Student: The target is a DUF6950 family protein from an unclassified Sphingobium.

Target sequence: MKLERKATWVENLSIYLANVADQRFEWGKSDCALFAAGAVEAVTGTDLAANFRGQYSSWREAARWLRANDFRSFEEAVSSKLGDPVHPAQAGRGDIVMRRSGNGNILGVCVGKHCWFLGDETIGYDAEYQPITQPTLISYPTLQCDFAWTIGSLYAAS

Starting binder: SEREEFEELLEDLGVPEDKREEFIKLLRKFEKSGGRSPKTRRELVEFFQEFYFFPPMSGEDIEELLRELVQVLKKLEEEEEEEEQ

Modelled complex:
């Protein structure tokens, strides 16, 4: 895939992350794959989600979609669009990362020594002592991620 | 059938053919605890992580999945016992 960063990619990425920071996770509309694809679009102008946006609405449908498209893993599907992964130590700002969790594999966006992931935070409790949560980006160390994909073309001078 | 339902769940989870017996063994161990052993649950989830490489499930999705797997496995075992009689 020949992805090239826009000249304004740093600002584009910052605006994108600010705009999606409070989006609630929703399969097929605002999930971790669409979060990563939005970052790639902000950085490069290319929408890699066109063939899967809106094609599933649950974890089972997402897994079935990947299998119907001949992918045996989420990592394989991501690599088909972004090329071979690299060690997270090679990831920089604007690159895509993946970390394994007990509930599956999660994509995030590298911003340097840390990466942002979709998540939630407790912001208070109601009168019945039930937690009040809101969606937010969660920080995770880049070097503790499992995979990374560099975003952008080879050197422009070549 | 119960076999078809169980096979569909294994396919949705992406269980490789060569890991199915080990997964089923862990699932039966979890079932024997009545689905209440934190140790057995953790073992099953950790084994599951080795082949489940799809987007993440919520904690509620995981609990629903485990409940469904145990239920289908119990029905399949009951079906097999009835066929032997």
């Amino acid at each position: 895939m020949k992805l090239e960063r826009k000249a304004t990619w740093v600002e584009n990425l910052s605006i994108y992350l600010a705009n999606v920071a409070d989006q609630r996770f929703e399969w097929g509309k605002s999930d971790c794959a669409l979060f990563a694809a939005g970052a790639v679009e902000a950085v490069t102008g290319t929408d890699l989600a066109a063939n899967f946006r809106g094609q599933y609405s649950s974890w089972r449908e997402a897994a079935r979609w990947l299998r119907a498209n001949d992918f045996r893993s989420f990592e394989e599907a991501v690599s088909s669009k972004l090329g071979d992964p690299v060690h997270p130590a090679q990831a920089g700002r604007g690159d895509i990362v993946m970390r394994r969790s007990g509930n599956g594999n999660i994509l995030g966006v590298c911003v340097g020594k840390h990466c942002w992931f979709l998540g939630d935070e407790t912001i208070g409790y109601d009168a019945e002592y039930q937690p009040i949560t809101q969606p937010t980006l969660i920080s995770y160390p880049t070097l503790q991620c499992d995979f990374a994909w560099t975003i952008g073309s080879l050197y422009a001078a070549s | 059938s119960e076999r078809e339902e169980f096979e569909e769940l294994l396919e949705d989870l992406g269980v490789p053919e060569d890991k199915r017996e080990e997964f089923i063994k862990l699932l039966r161990k979890f079932e024997k605890s009545g689905g209440r052993s934190p140790k057995t649950r953790r073992e099953l989830v950790e084994f599951f992580q080795e082949f489940y490489f799809f987007p993440p499930m919520s904690g509620e999705d995981i609990e629903e999945l485990l409940r469904e797997l145990v239920q289908v496995l119990k029905k399949l075992e009951e079906e097999e016992e009835e066929e032997e009689q």

All structures and binding effects here are predictions from modelled interfaces, not measurements.

The first round mutates the binder with E11I/V45Q/D61E, in helices 1, 3 and 4. What happens?

Tutor: The starting design has no reliable pose, so the old residues have no contacts to describe. The round brings a large predicted gain and becomes the reference. Ile11's backbone hydrogen-bonds to the target's Arg67, and Gln45 grazes its Gly102 and Asn103. Glu61 hydrogen-bonds to target Trp27 and rests against Trp59. Glutamate's extra reach may help, but the three mutations share the credit.

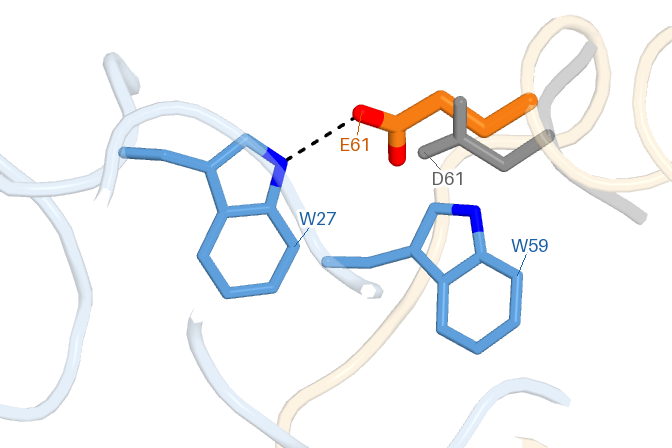
D61E beside target Trp27 and Trp59, with the old side chain gray, the new one orange and target residues blue. The close-ups each come from a single predicted structure, whose polar contacts are dashed; some don't hold up in repeat predictions, and the text doesn't count them.

Student: Next is Q49N/M57E. What do those residues touch?

Tutor: Gln49, in helix 3, lies against target Gly102. Met57, in the following loop, packs on target Trp59 and makes backbone hydrogen bonds with Asn103. The calculation strongly disfavors the pair, and no dependable pose remains. A charge may sit badly beside the tryptophan, though shortening residue 49 could also contribute.

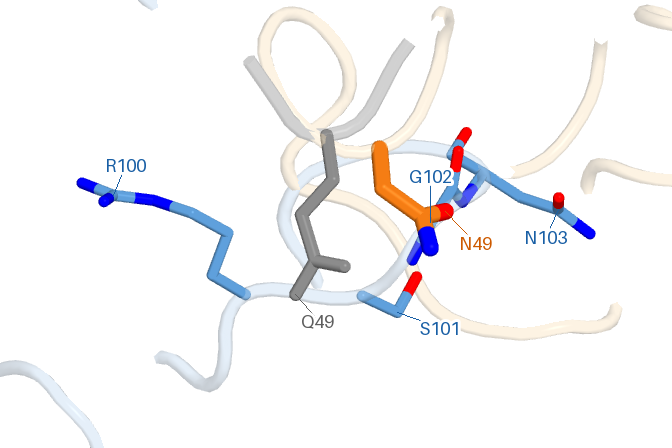
Q49N laid onto the earlier pose, near target Arg100, Ser101, Gly102 and Asn103.

Student: What about L9I/D12K in helix 1?

Tutor: Leu9 leans on target Arg60. Asp12 forms salt bridges with target Arg60, Arg64 and Arg67, and also contacts Trp59. The result is a large predicted loss, with no trustworthy placement. Lysine would bring a positive charge among three arginines, making repulsion the likeliest cause, although L9I is not tested separately.

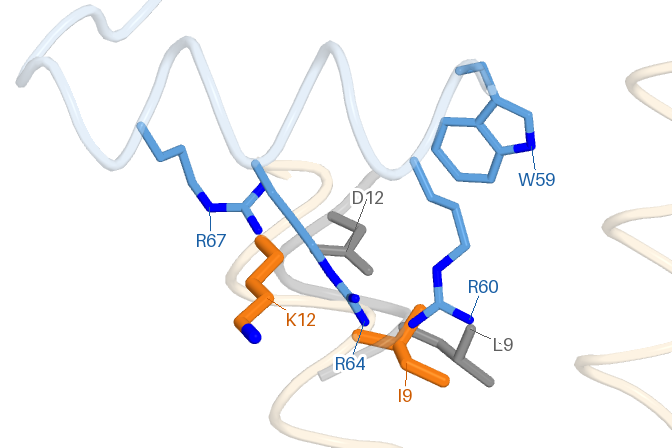
L9I/D12K laid onto the earlier pose, with target Trp59, Arg60, Arg64 and Arg67.

Student: And Q45T/F48T in helix 3?

Tutor: Both old residues just brush target Gly102, and Gln45 also grazes Asn103. This is heavily disfavored by the calculation, and the pose becomes uncertain. Such light contacts hardly explain that. Threonine branches close to the backbone, so two of them might destabilize the helix.

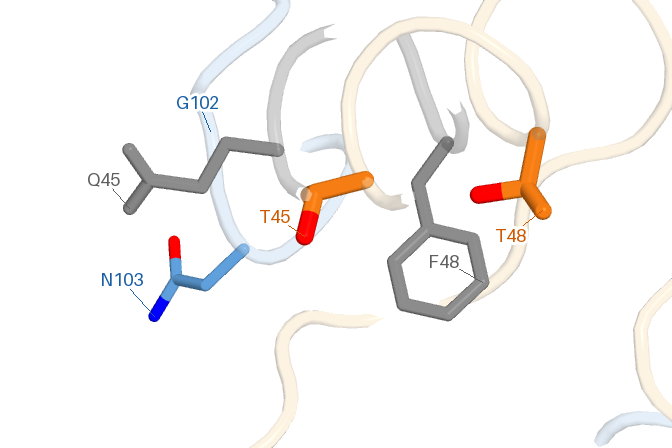
Q45T/F48T near target Gly102 and Asn103.

Student: How does E61N/L65N fare in helix 4?

Tutor: Glu61 hydrogen-bonds to target Trp27, and both residues pack against target Trp59. Replacing them gives a large predicted loss and no clear binding mode. Asparagine is shorter than glutamate, more polar than leucine and a poor helix former, so it may serve both tryptophans badly.

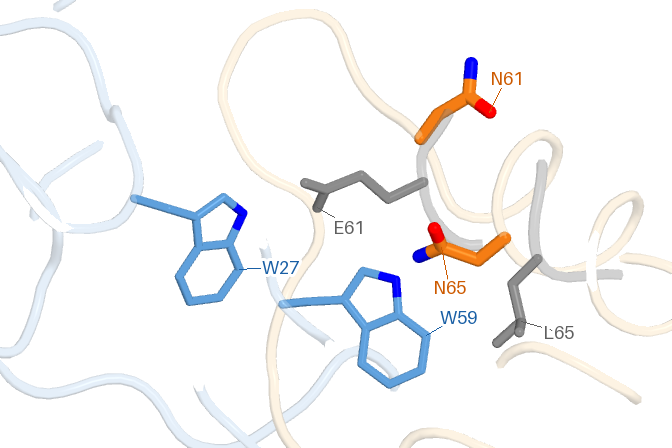
E61N/L65N laid onto the earlier pose, beside target Trp27 and Trp59.

Student: Now P55I/P56G, in the binder's loop.

Tutor: Pro55 sits against target Trp27, Leu66 and Phe74, and Pro56 against Asn103, Gly104 and Ile106. The calculation favors the change, making this the new reference. Ile55 keeps those hydrophobic partners and adds Ala62. Gly56 gives up the proline's packing but forms a backbone-to-backbone hydrogen bond with target Asn105.

The binder's Phe51 and Gln45 also gain hydrogen bonds, to Asn105 and Gly102 respectively, while its Tyr52 and Phe53 shed some contacts. Proline lacks a backbone NH and restricts the chain, so removing both may let the loop settle along the target.

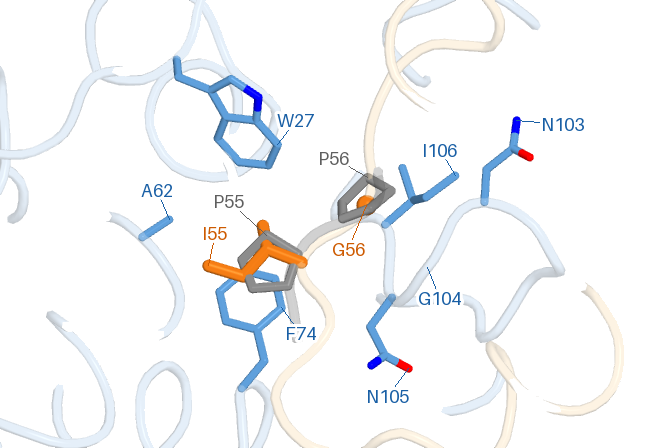
P55I/P56G among target Trp27, Ala62, Phe74 and Asn103 through Ile106.

Student: What does M57R/L65W do?

Tutor: Met57 now nestles against target Phe25, Trp27 and Trp59, with its backbone bonded to Asn103. Leu65 also touches Trp59. A large predicted loss follows, and the binder has no convincing pose. Charge at 57 or bulk at 65 could disturb this aromatic patch, and the round cannot separate them.

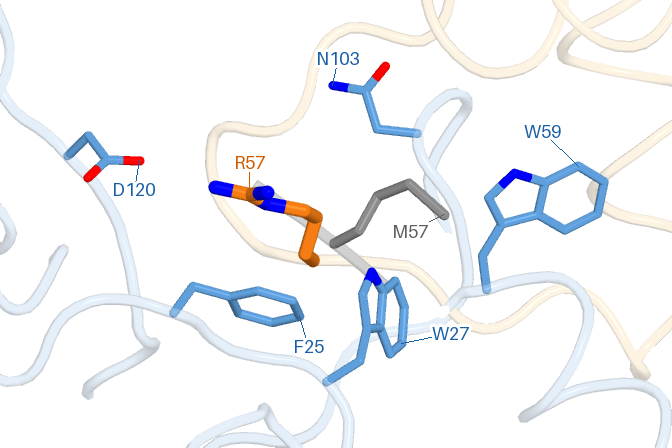
M57R near target Phe25, Trp27, Trp59, Asn103 and Asp120.

Student: Then G59A/I62V, in helix 4?

Tutor: The binder's Gly59 skims target Asn103 and Asp120, and its Ile62 packs on Asn103. This is a predicted gain, carried forward as the reference. Ala59 still skims Asn103, Val62 still rests on it, and the binder's Asp12 adds packing against target Arg60. The contacts explain little, but alanine may steady the helix better than glycine.

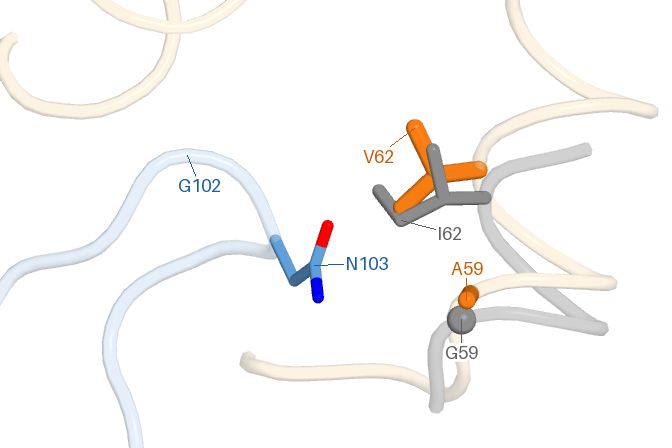
G59A/I62V near target Gly102 and Asn103.

Student: What comes of F48P/G56A/M57I?

Tutor: Phe48 grazes target Gly102, Gly56 bonds to Asn105 through its backbone, and Met57 covers the three aromatics. The trio is sharply disfavored by the calculation. Pro48 makes no lasting contact. Ala56 keeps the backbone bond and touches Gly104, while Ile57 loses Phe25.

The binder's Glu5 also loses its salt bridge to target Arg60, Gln45 its bond to Gly102, and Gln49 its contact with Ser101. Proline may distort helix 3, which would fit those last two losses, but the loop mutations could matter too.

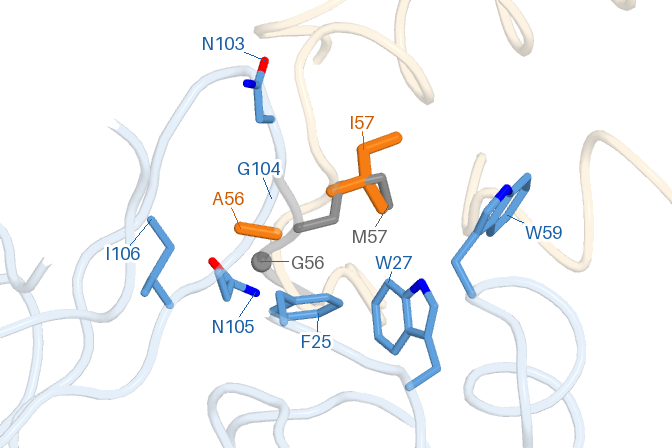
G56A/M57I with target Phe25, Trp27, Trp59 and Asn103 through Ile106.

Student: How about E8D/Q49S?

Tutor: Glu8, in helix 1, lightly touches target Arg60 and Arg64, and Gln49 now lies against Arg100 and Ser101. The prediction is essentially unchanged, so the reference stays. Asp8 grazes only Arg60. Ser49 keeps the packing and adds backbone hydrogen bonds to Arg100 and Asn105, while the binder's Glu68 loses one to target Trp59. Position 49 apparently can manage without a long side chain.

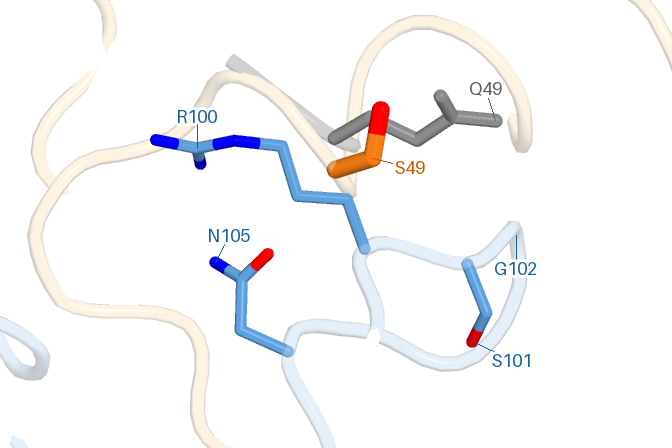
Q49S beside target Arg100, Ser101, Gly102 and Asn105.

Student: And K32A/Y52D?

Tutor: Lys32, in helix 2, has no persistent target contact. Tyr52, in the loop, rests on target Ser73 and pairs its backbone with Phe74. The calculation is neutral, and neither mutation is kept. Ala32 remains off the interface. Asp52 retains both contacts and adds a salt bridge to target Arg100, perhaps merely offsetting the cost of pulling charges away from water.

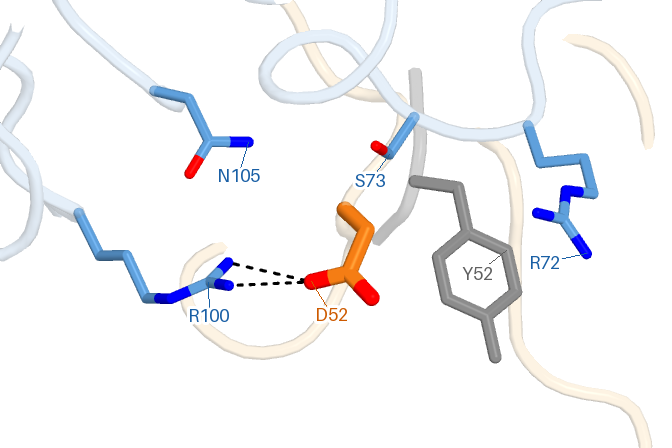
Y52D near target Arg72, Ser73, Arg100 and Asn105.

Student: What happens with Q45N/F53M/M57F?

Tutor: Gln45 hydrogen-bonds to target Asn103 and the Gly102 backbone. Phe53, in the loop, lies among target Ala63, Leu66, Arg67, Phe71, Arg72 and Ser73, and Met57 meets the aromatics. The predicted loss is large. Asn45 forfeits both hydrogen bonds, Met53 keeps only Leu66, Arg67 and Arg72, and Phe57 loses Phe25. A shorter amide probably cannot reach, and methionine probably fills less space than a ring, but no single mutation can be blamed.

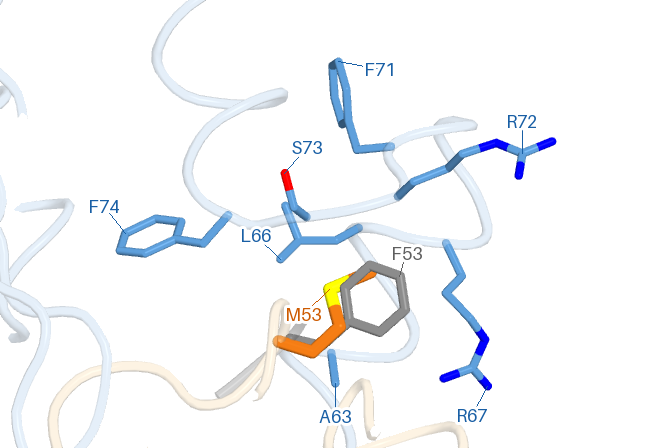
F53M among target Ala63, Leu66, Arg67 and Phe71 through Phe74.

Student: Next comes I11L/Y52D.

Tutor: Ile11 packs against target Arg67, and Tyr52 contacts Ser73 and Phe74 as before. The variant comes out about level in the calculation and is set aside. Leu11 preserves the packing. Asp52 keeps the Phe74 bond, loses Ser73, bridges to Arg100 and bonds to Asn105 through its backbone. With the Phe74 bond surviving in both aspartate variants, the backbone may matter more here than the ring.

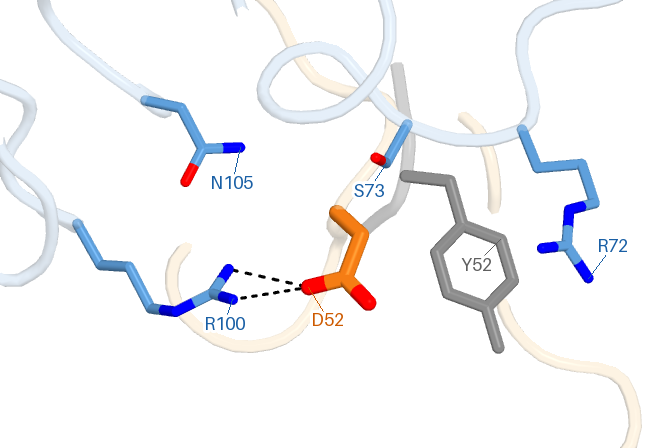
Y52D with target Arg72, Ser73, Arg100 and Asn105.

Student: What about I11E/M57G?

Tutor: These replace the isoleucine on target Arg67 and the methionine on Phe25, Trp27 and Trp59. There is no appreciable predicted change, and the reference stands. Glu11 forms a salt bridge with Arg67, while Gly57 only skims Phe25, Trp27 and Asn103. The binder's Asp12, Ile55 and Ser58 each lose a packing contact. The salt bridge may compensate, or methionine may contribute less than its contacts suggest.

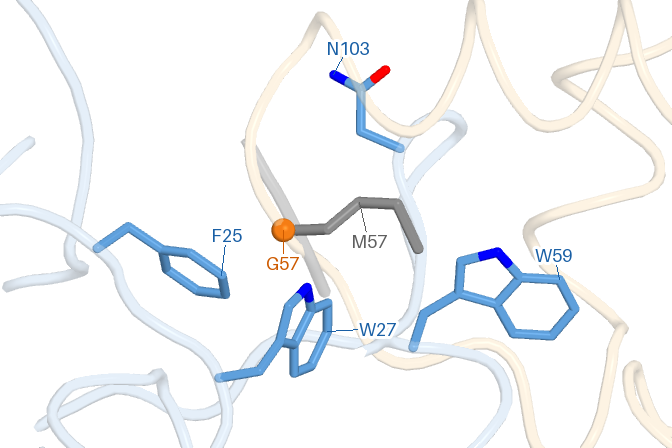
M57G near target Phe25, Trp27, Trp59 and Asn103.

Student: And E5A/F53Y?

Tutor: Glu5, in helix 1, makes a salt bridge with target Arg60, and Phe53 occupies the site around Leu66. Predicted binding holds roughly steady, so the reference is retained. Ala5 scarcely reaches Arg60. Tyr53 keeps most of the packing and hydrogen-bonds to the target's Phe71 backbone. Either ring seems to fit, and the Glu5 bridge looks dispensable, unless the two effects cancel.

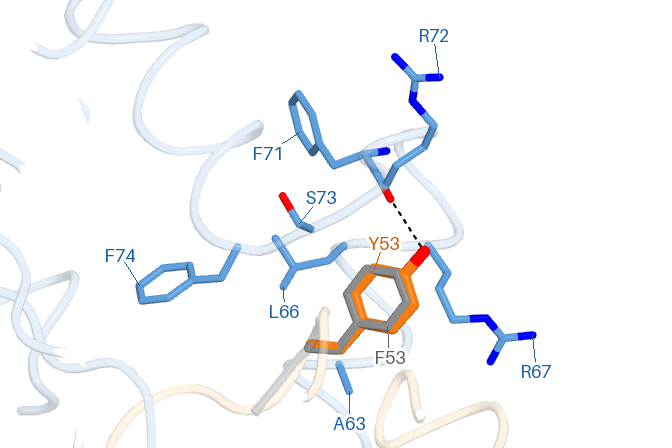
F53Y among target Ala63, Leu66, Arg67 and Phe71 through Phe74.

Student: Which design is best overall?

Tutor: The one combining E11I/V45Q/D61E, P55I/P56G and G59A/I62V. It is a large predicted gain over the start, with a confidently modelled interface.

Final binder: SEREEFEELLIDLGVPEDKREEFIKLLRKFEKSGGRSPKTRRELQEFFQEFYFFIGMSAEEVEELLRELVQVLKKLEEEEEEEEQ

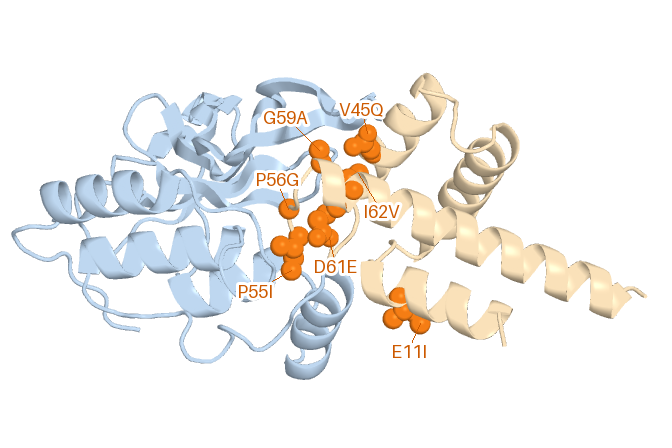
The final complex, with the target pale blue, the binder pale orange and side chains that differ from the start as orange spheres.

Student: So what does this target want from a binder?

Tutor: With the caution that every round changes several residues, the predictions favor an acidic helix facing the target's Arg60, Arg64 and Arg67, centered on binder Asp12. They favor a binder loop with an aromatic ring at 53, hydrophobic isoleucine at 55 and glycine at 56, whose backbone bonds to target Phe74, Asn103 and Asn105.

The binder's Gln45 supplies a long polar reach to target Gly102 and Asn103, Glu61 does so for Trp27, and Leu65 gives a hydrophobic surface for Trp59. Alanine at 59 and valine at 62 are favored together, while binder positions 5, 8, 11, 32, 49 and 52 allow some variation.

The calculation disfavors variants with a positive charge at 12, proline or threonine in helix 3, shortened side chains at 45 or 61, or asparagine or tryptophan at 65. At 57, methionine and glycine are accommodated, whereas charged, branched and aromatic replacements appear only in variants with large predicted losses.